An arginine projects from one of the helices of the target, a Cro/C1-type helix-turn-helix DNA-binding domain-containing protein from Flavobacterium. Its charged tip can pair with an acid or donate hydrogen bonds, and its long stem offers a surface to nonpolar neighbours. The binder facing it is a nanobody of 115 residues, numbered sequentially rather than by an antibody scheme. All structures and changes in binding described here are computational predictions, not observations.

The target sequence is: MTSCKSKKNNWVYFLCLMQSKIDKIEEEIVQKIFKLALEKFDGNNSLFARKSNCSEASIRRIYNGKQRMTLNMLLKLCDGLEIDLKELIEQI

The starting nanobody is: EVQLVESGGGLVQAGESLRLSCAASGSTDGIFGMGWYRQPPGKQREGVAAINLRGDAMYAESVKGRFAISKANAKNTVYLQMNSLRPEDTAVYYCKVDDVDGDYWGQGTQVTVSS

Structure prediction before any mutation:
Amino acid sequence: MTSCKSKKNNWVYFLCLMQSKIDKIEEEIVQKIFKLALEKFDGNNSLFARKSNCSEASIRRIYNGKQRMTLNMLLKLCDGLEIDLKELIEQI
Amino acid sequence: EVQLVESGGGLVQAGESLRLSCAASGSTDGIFGMGWYRQPPGKQREGVAAINLRGDAMYAESVKGRFAISKANAKNTVYLQMNSLRPEDTAVYYCKVDDVDGDYWGQGTQVTVSS
Repeated sequence: MTSCKSKKNNWVYFLCLMQSKIDKIEEEIVQKIFKLALEKFDGNNSLFARKSNCSEASIRRIYNGKQRMTLNMLLKLCDGLEIDLKELIEQI
Repeated sequence: EVQLVESGGGLVQAGESLRLSCAASGSTDGIFGMGWYRQPPGKQREGVAAINLRGDAMYAESVKGRFAISKANAKNTVYLQMNSLRPEDTAVYYCKVDDVDGDYWGQGTQVTVSS
């Protein structure tokens, strides 16, 4: 969750609040991916990374929130899970 | 580095309950998931239950409705409540922590369910 400062500028504070909403949506997508990958690969992050053609380190950092999800990465992870992007996001 | 302390295993009769716990300590800010695996005698280790940062729980089909995973976020502790135990639940149970730097595993705790 993004921490917002309220002291300096109403525009900066407002933009910070909008980013906090966006961060929450991204986190929901990431956690849904985590759940689906656990179900499909039984917690094997190396196998998920291979099926998605991406690095295991990146997947772990995305799960922890230390790395943001790009659209390219999101599509790769969907491919590894064998689901459509529409299916992934339909209840977010 | 993450250290894990497991507890709660033992010998029980079929139909009884046990609660396992696993406390993570050390560098815990990289943790993104926690769960339980088990290794029955003479078999491969298999997933039992897992929980993500949001609190979404997942279960193996063989334990759904009988086992419940939960976590105490403030203490980096995960629990497995095992109800209606059966002899086929007999196994060494391992806590697993998913971290940015790799997987961490507990020492294992024996659960034995007699008929």

The arginine is the target's Arg60. It forms a salt bridge with the binder's Asp103 and hydrogen bonds with the CDR3 backbone. In CDR1, the binder's Phe32 lies against the target's Phe34, Arg60, Tyr63 and Asn64, while CDR2 covers the helix running from the target's Gln31 to Glu39. The binder's Tyr37 and Lys96 bond to the backbone of a target loop, at Asp42 and Gly43 respectively. Swaps always refer to the binder, and each design is compared with the baseline, the best sequence up to that point.

What G33V/D98T produces is much weaker predicted binding. Gly33 in CDR1 and Asp98 in CDR3 both graze the target's Phe34, and Asp98 also brushes its Asn45. After the swaps, the model cannot place the binder reliably. A branched valine may be too bulky here, or the lost acid may matter, and the two effects cannot be separated.

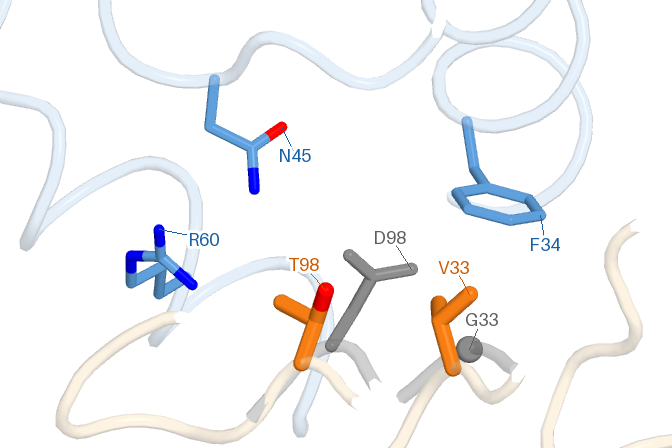
G33V/D98T beside the target's Phe34, Asn45 and Arg60, with old side chains in gray, new ones in orange and target residues in blue. Each close-up shows one of several predicted models, with close polar atoms joined by dashes; the text goes by what most predictions agree on, which may be fewer bonds.

L53Y renders the binder far less sticky toward the target in the model. Leu53, in CDR2, makes only glancing contact with the target's Gln31 and Tyr63, and the tyrosine variant has no dependable bound position. Such light contacts do not explain the loss, although the ring may be too large for the space.

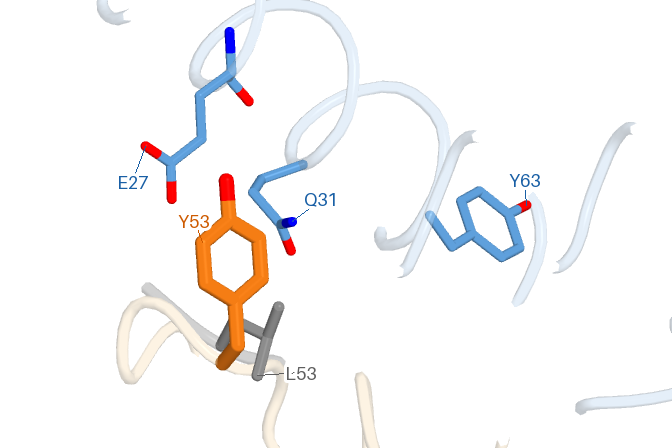
L53Y laid onto the baseline pose, near the target's Glu27, Gln31 and Tyr63.

The model estimates that M58F/V100I/G102A boosts binding. In CDR2, Met58 rests on the target's Lys35, Leu38 and Glu39, whereas Phe58 exchanges Glu39 for Phe34, a more natural partner for an aromatic ring. In CDR3, Val100 reaches only the target's Asn64, and the longer Ile100 adds Arg61 and Lys66. Ala102 preserves the backbone bond to the target's Arg60. Better nonpolar packing is the likely cause, though no single swap can claim it. All three enter the baseline.

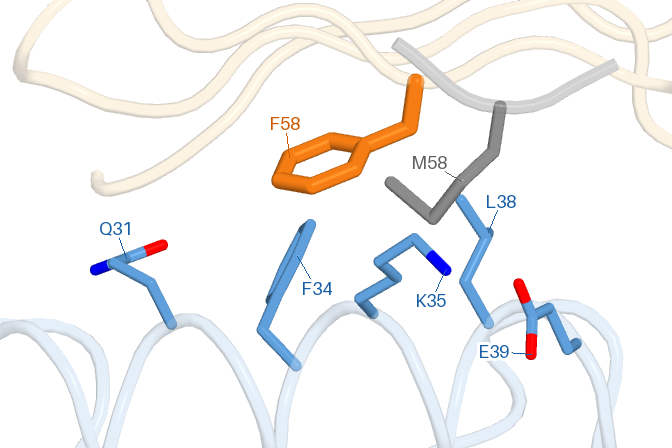
M58F among the target's Gln31, Phe34, Lys35, Leu38 and Glu39.

I31F/R54S merits attention because it is predicted to impair binding. Position 31 in CDR1 skims the target's Asn64 with either side chain. In the baseline, Arg54 of CDR2 forms a salt bridge with the target's Glu28 and leans on Gln31, but serine only just reaches Glu27. These losses may contribute, with nothing gained from the new ring to offset them. The baseline stands.

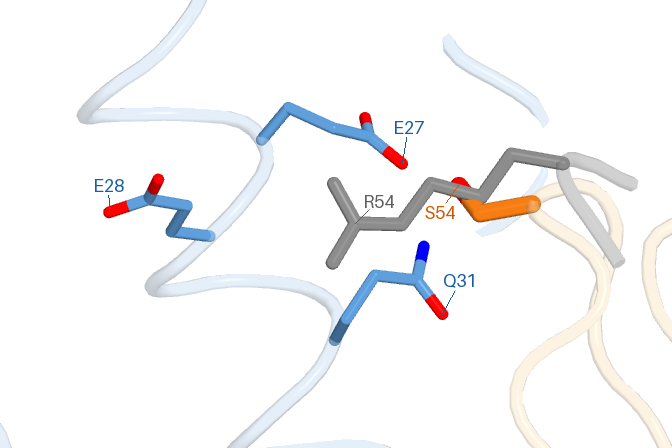
R54S near the target's Glu27, Glu28 and Gln31.

The result of F32Y/A50M is tighter predicted binding. Tyr32 keeps the contacts of phenylalanine with the target's Phe34, Arg60, Tyr63 and Asn64, and its hydroxyl adds a hydrogen bond to Asn45. Met50, in CDR2, meets the target's Leu38 as alanine did, while the binder's Asn52 stops packing against Gln31. The new bond is an attractive explanation, but the larger methionine may also help. Both swaps are carried forward.

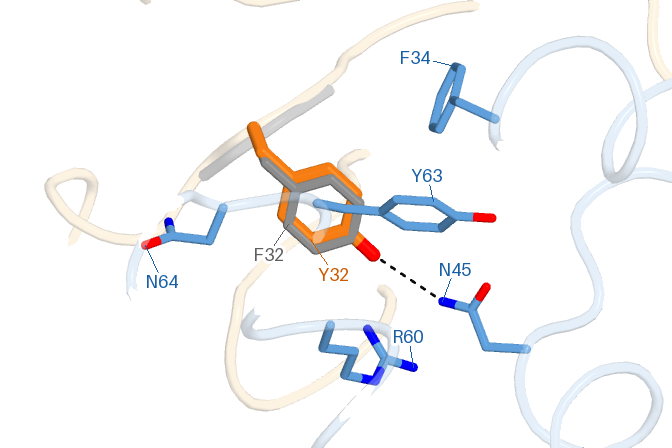
F32Y surrounded by the target's Phe34, Asn45, Arg60, Tyr63 and Asn64.

N52L/D56P makes the modelled binder stickier toward the target. Leu52 gives up the asparagine's hydrogen bond to the target's Gln31 and instead nestles against Gln31 and Phe34. Pro56 also settles onto Gln31, which aspartate scarcely reached, and may stiffen CDR2. The binder's Tyr32 loses contact with the target's Phe34, and Arg54 loses both Glu27 and its salt bridge to Glu28, so that bridge appears dispensable. Nonpolar cover seems to suit this helix, and the pair joins the baseline.

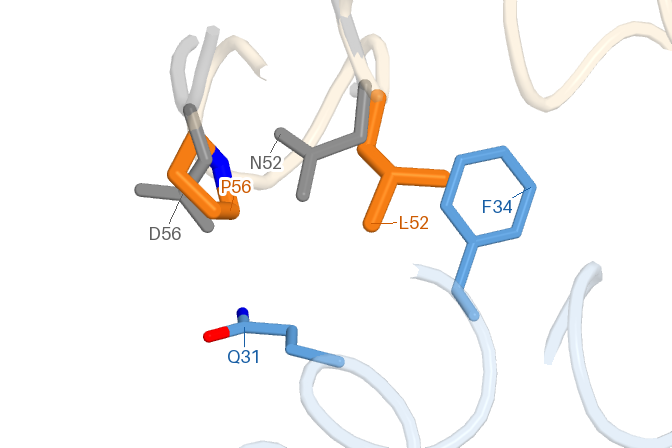
N52L/D56P beside the target's Gln31 and Phe34.

By the model's estimate, F58L/I100L greatly diminishes binding. Leu58 still meets the target's Phe34 and Lys35 but no longer spans to Leu38, while Leu100 has the same partners as isoleucine. The binder's Tyr32 gains a bond to the target's Arg60, but the framework loses the packing of Tyr37 and the backbone bond of Gly47, both with the target's Asp42. The smaller residue at 58 may let this edge of the interface slip, although the change of shape at 100 could share the blame.

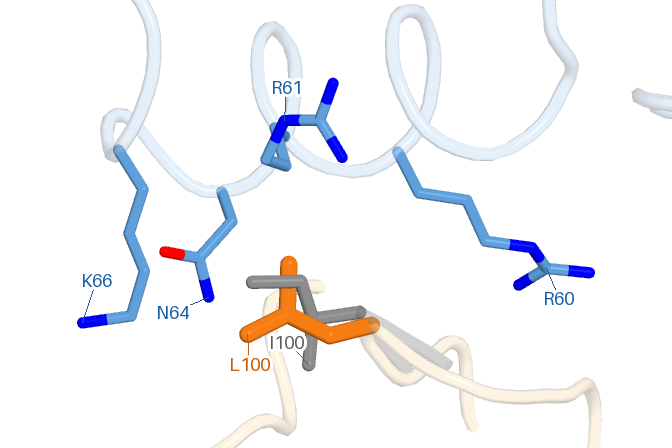
I100L beside the target's Arg60, Arg61, Asn64 and Lys66.

Y32W/F58L/K96D is of interest because it severely impairs predicted binding. No credible complex emerges, so only the old contacts can guide interpretation. Tryptophan lacks the hydroxyl that bonds to the target's Asn45, and leucine removes the ring from its Phe34, Lys35 and Leu38. Aspartate cannot replace Lys96, in CDR3, as a donor to the backbone of the target's Gly43. Any of these could be responsible.

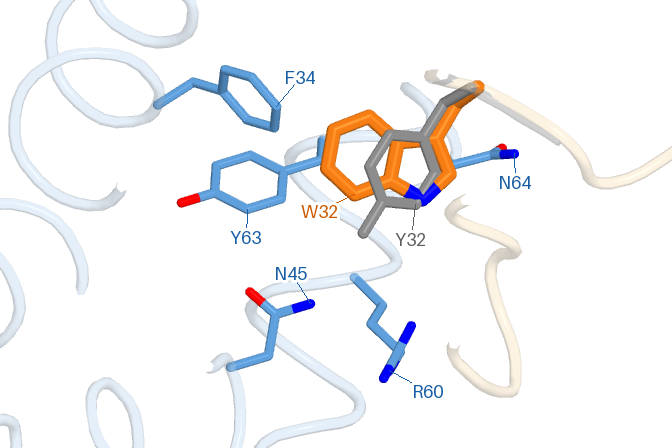
Y32W laid onto the baseline pose, among the target's Phe34, Asn45, Arg60, Tyr63 and Asn64.

What G33A yields is tighter computed binding. Gly33 has no persistent contact in the baseline, whereas the methyl group of alanine rests on the target's Phe34. Because this swap is made alone, the gain belongs to it, and it probably comes from filling a small gap. The earlier loss with G33V/D98T is compatible with a space too tight for valine. Ala33 is retained.

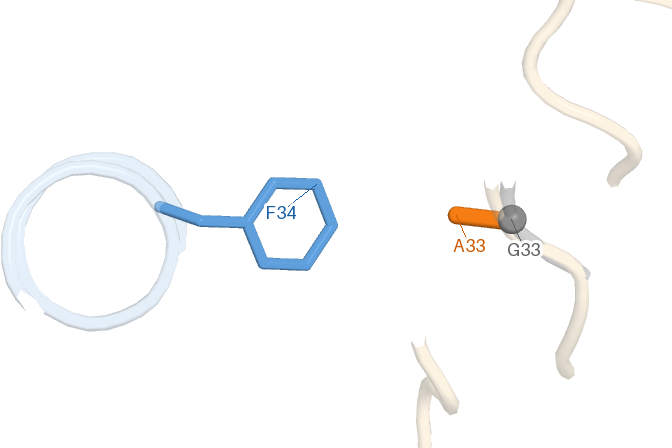
G33A next to the target's Phe34.

G30I/D103N leaves the binder much less sticky in the prediction. Ile30 keeps the CDR1 backbone bond to the target's Asn64, and the binder's Ile100 gains contact with Arg60. However, Asn103 offers that arginine only a neutral hydrogen bond in place of a salt bridge. The missing charge is a plausible cause, as is strain from replacing a flexible glycine.

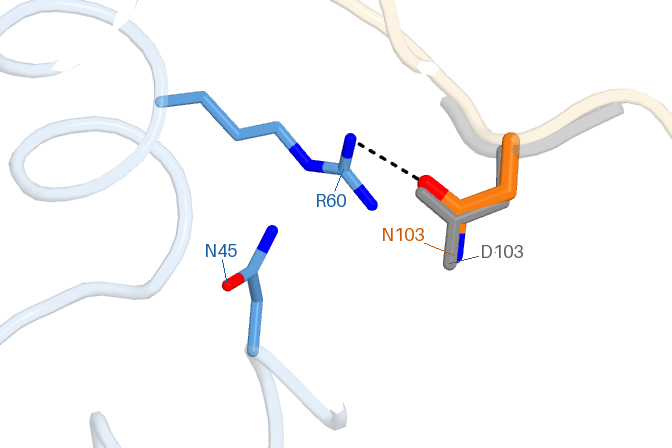
D103N near the target's Asn45 and Arg60.

The model indicates that D103Q diminishes binding. Glutamine abandons the target's Arg60 and bonds to the backbone of its Gly43. The binder's Asp99 and Ala102 also lose their backbone bonds to Arg60, while Ile100 gains one and Met50 reaches the target's Phe34. This isolated swap suggests that the acid at 103 both pairs with the arginine and helps to hold CDR3 around it. Aspartate stays.

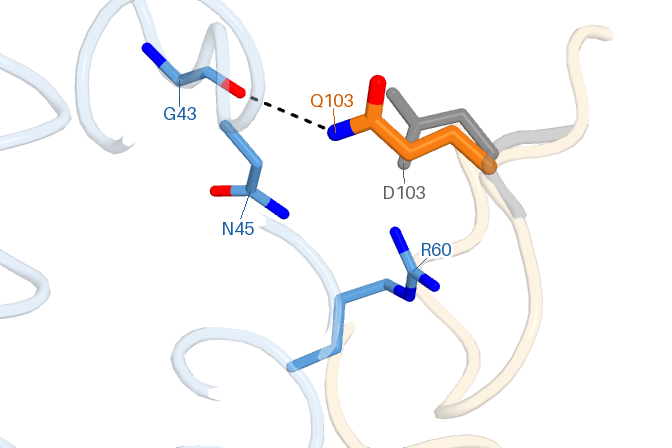
D103Q near the target's Gly43, Asn45 and Arg60.

D99Y/I100A/D103S deserves a look, since it sharply impairs modelled binding. Tyr99 retains the backbone bond to the target's Arg60, but Ser103 reduces the salt bridge to a hydrogen bond. Ala100 touches the target's Asn64 and falls short of Arg61 and Lys66. The binder's Tyr32 and Met50 gain contact with the target's Phe34, and Tyr32 bonds to Arg60, yet this apparently cannot make up for a CDR3 with less charge and less reach.

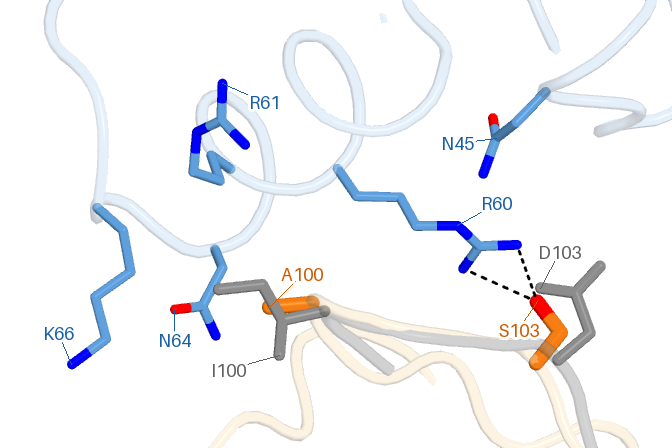
I100A/D103S beside the target's Asn45, Arg60, Arg61, Asn64 and Lys66.

The predicted consequence of Y32Q/P56H/I100Q is far weaker binding. The model finds no convincing way to dock this variant. In the baseline, Tyr32 lies against the target's Arg60, Tyr63 and Asn64, Pro56 against Gln31, and Ile100 against Arg61, Asn64 and Lys66. More polar replacements probably spoil this packing, as they cost more to remove from water, but their individual shares are unknown.

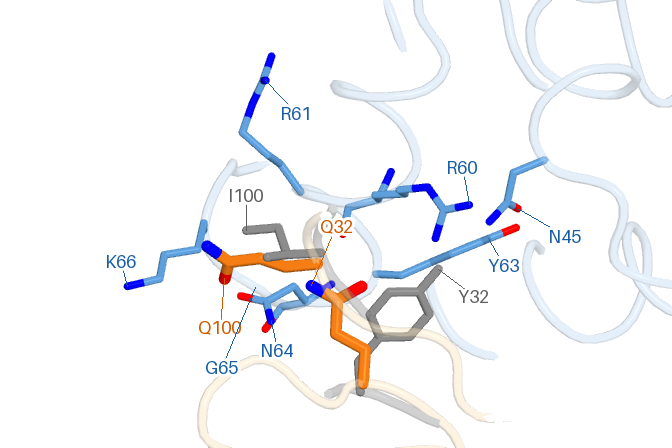
Y32Q/I100Q laid onto the baseline pose, with the target's Asn45, Arg60, Arg61, Tyr63, Asn64, Gly65 and Lys66.

F58D/A102Q renders the binder far less sticky, according to the model. Asp58 keeps the target's Lys35 and Leu38 but loses Phe34, and it brings a negative charge close to Glu39. Gln102 forfeits the backbone bond to the target's Arg60. New bonds appear from the binder's Tyr32 to Arg60 and from Arg54 to the backbone of the target's Ile62 and Tyr63. They seem insufficient to offset the repulsion and the lost contacts.

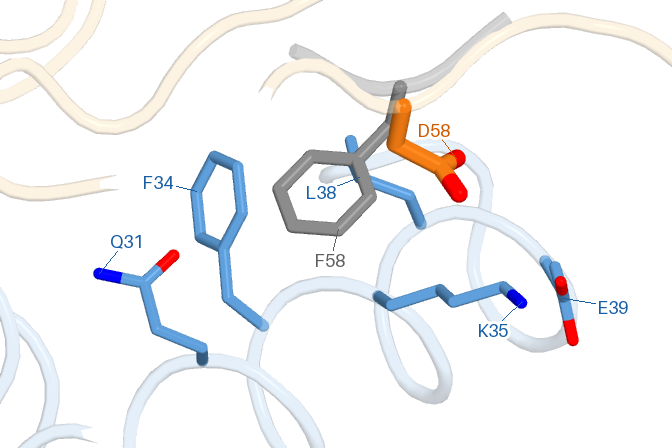
F58D among the target's Gln31, Phe34, Lys35, Leu38 and Glu39.

The model estimates that D29T/G30Y greatly reduces binding. Asp29 lightly touches the target's Asn64, and threonine has no lasting partner. Tyr30 reaches the target's Lys66 but loses the backbone bond to Asn64, while the binder's Met50 gains Phe34. Both designs that replace Gly30 fare badly, hinting that CDR1 needs its flexibility, although neither changes it alone.

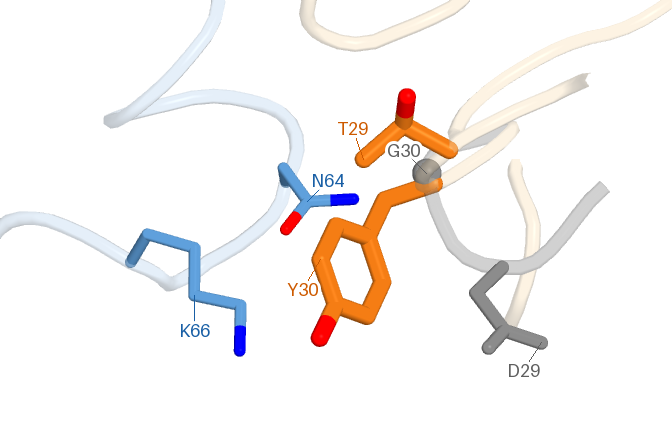
D29T/G30Y near the target's Asn64 and Lys66.

G55D is instructive because it weakens predicted binding. Gly55, in CDR2, hardly meets the target's Gln31, whereas Asp55 forms a backbone hydrogen bond with it, and the binder's Met50 gains the target's Phe34. The contacts therefore do not explain the decline. The turn may need a conformation that glycine adopts more easily.

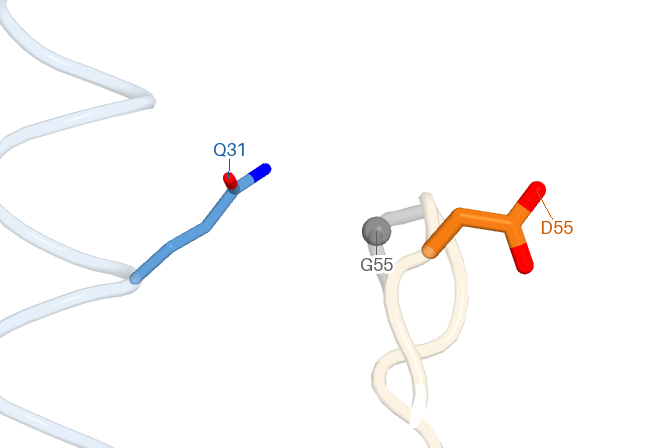
G55D beside the target's Gln31.

What Y32V/F58L produces is much weaker computed binding, and the position of the binder becomes uncertain. Valine can neither bond to the target's Asn45 nor match the broad face that tyrosine presents to Arg60, Tyr63 and Asn64. Leucine again replaces the ring beside the target's Phe34, Lys35 and Leu38. Losing both aromatic residues probably removes too much surface, and the baseline is unchanged.

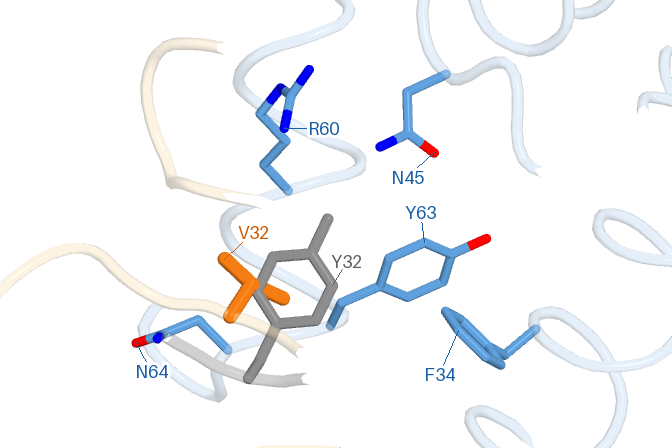
Y32V among the target's Phe34, Asn45, Arg60, Tyr63 and Asn64.

The best design overall combines F32Y/G33A/A50M/N52L/D56P/M58F/V100I/G102A. It is predicted to bind far better than the starting nanobody, and its interface is modelled with confidence.

Its sequence is: EVQLVESGGGLVQAGESLRLSCAASGSTDGIYAMGWYRQPPGKQREGVAMILLRGPAFYAESVKGRFAISKANAKNTVYLQMNSLRPEDTAVYYCKVDDIDADYWGQGTQVTVSS

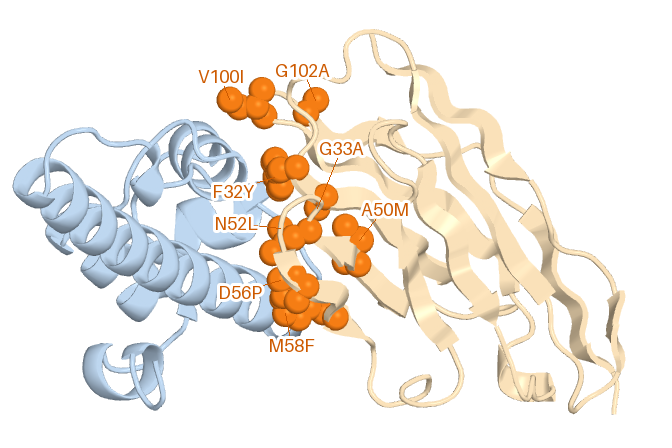
The final complex, with the target in pale blue, the binder in pale orange and side chains that differ from the start as orange spheres.

The predictions favor a binder that covers the target's Gln31, Phe34, Lys35 and Leu38 with nonpolar side chains: alanine at 33, methionine at 50, leucine at 52, proline at 56 and phenylalanine at 58. They favor tyrosine at 32, where a ring lies against the target's Arg60, Tyr63 and Asn64 and a hydroxyl reaches Asn45, and isoleucine at 100, across Arg61, Asn64 and Lys66. The target's Arg60 is best met by aspartate at 103, supported by the backbone at 99 and 102. The binder's Tyr37, Gly47 and Lys96 hold the target loop at Asp42 and Gly43, and Gly30 bonds to Asn64.

The model disfavors neutralizing Asp103, placing tyrosine at 53 and replacing Gly55 with aspartate, each tested alone. Evidence from combined swaps also argues against giving up Tyr32, Phe58 or Ile100, putting bulky residues at 30 or 33, and bringing an acid near the target's Glu39. On this surface, the predictions reward close nonpolar fit around a preserved salt bridge, and an extra hydrogen bond does not by itself ensure a gain.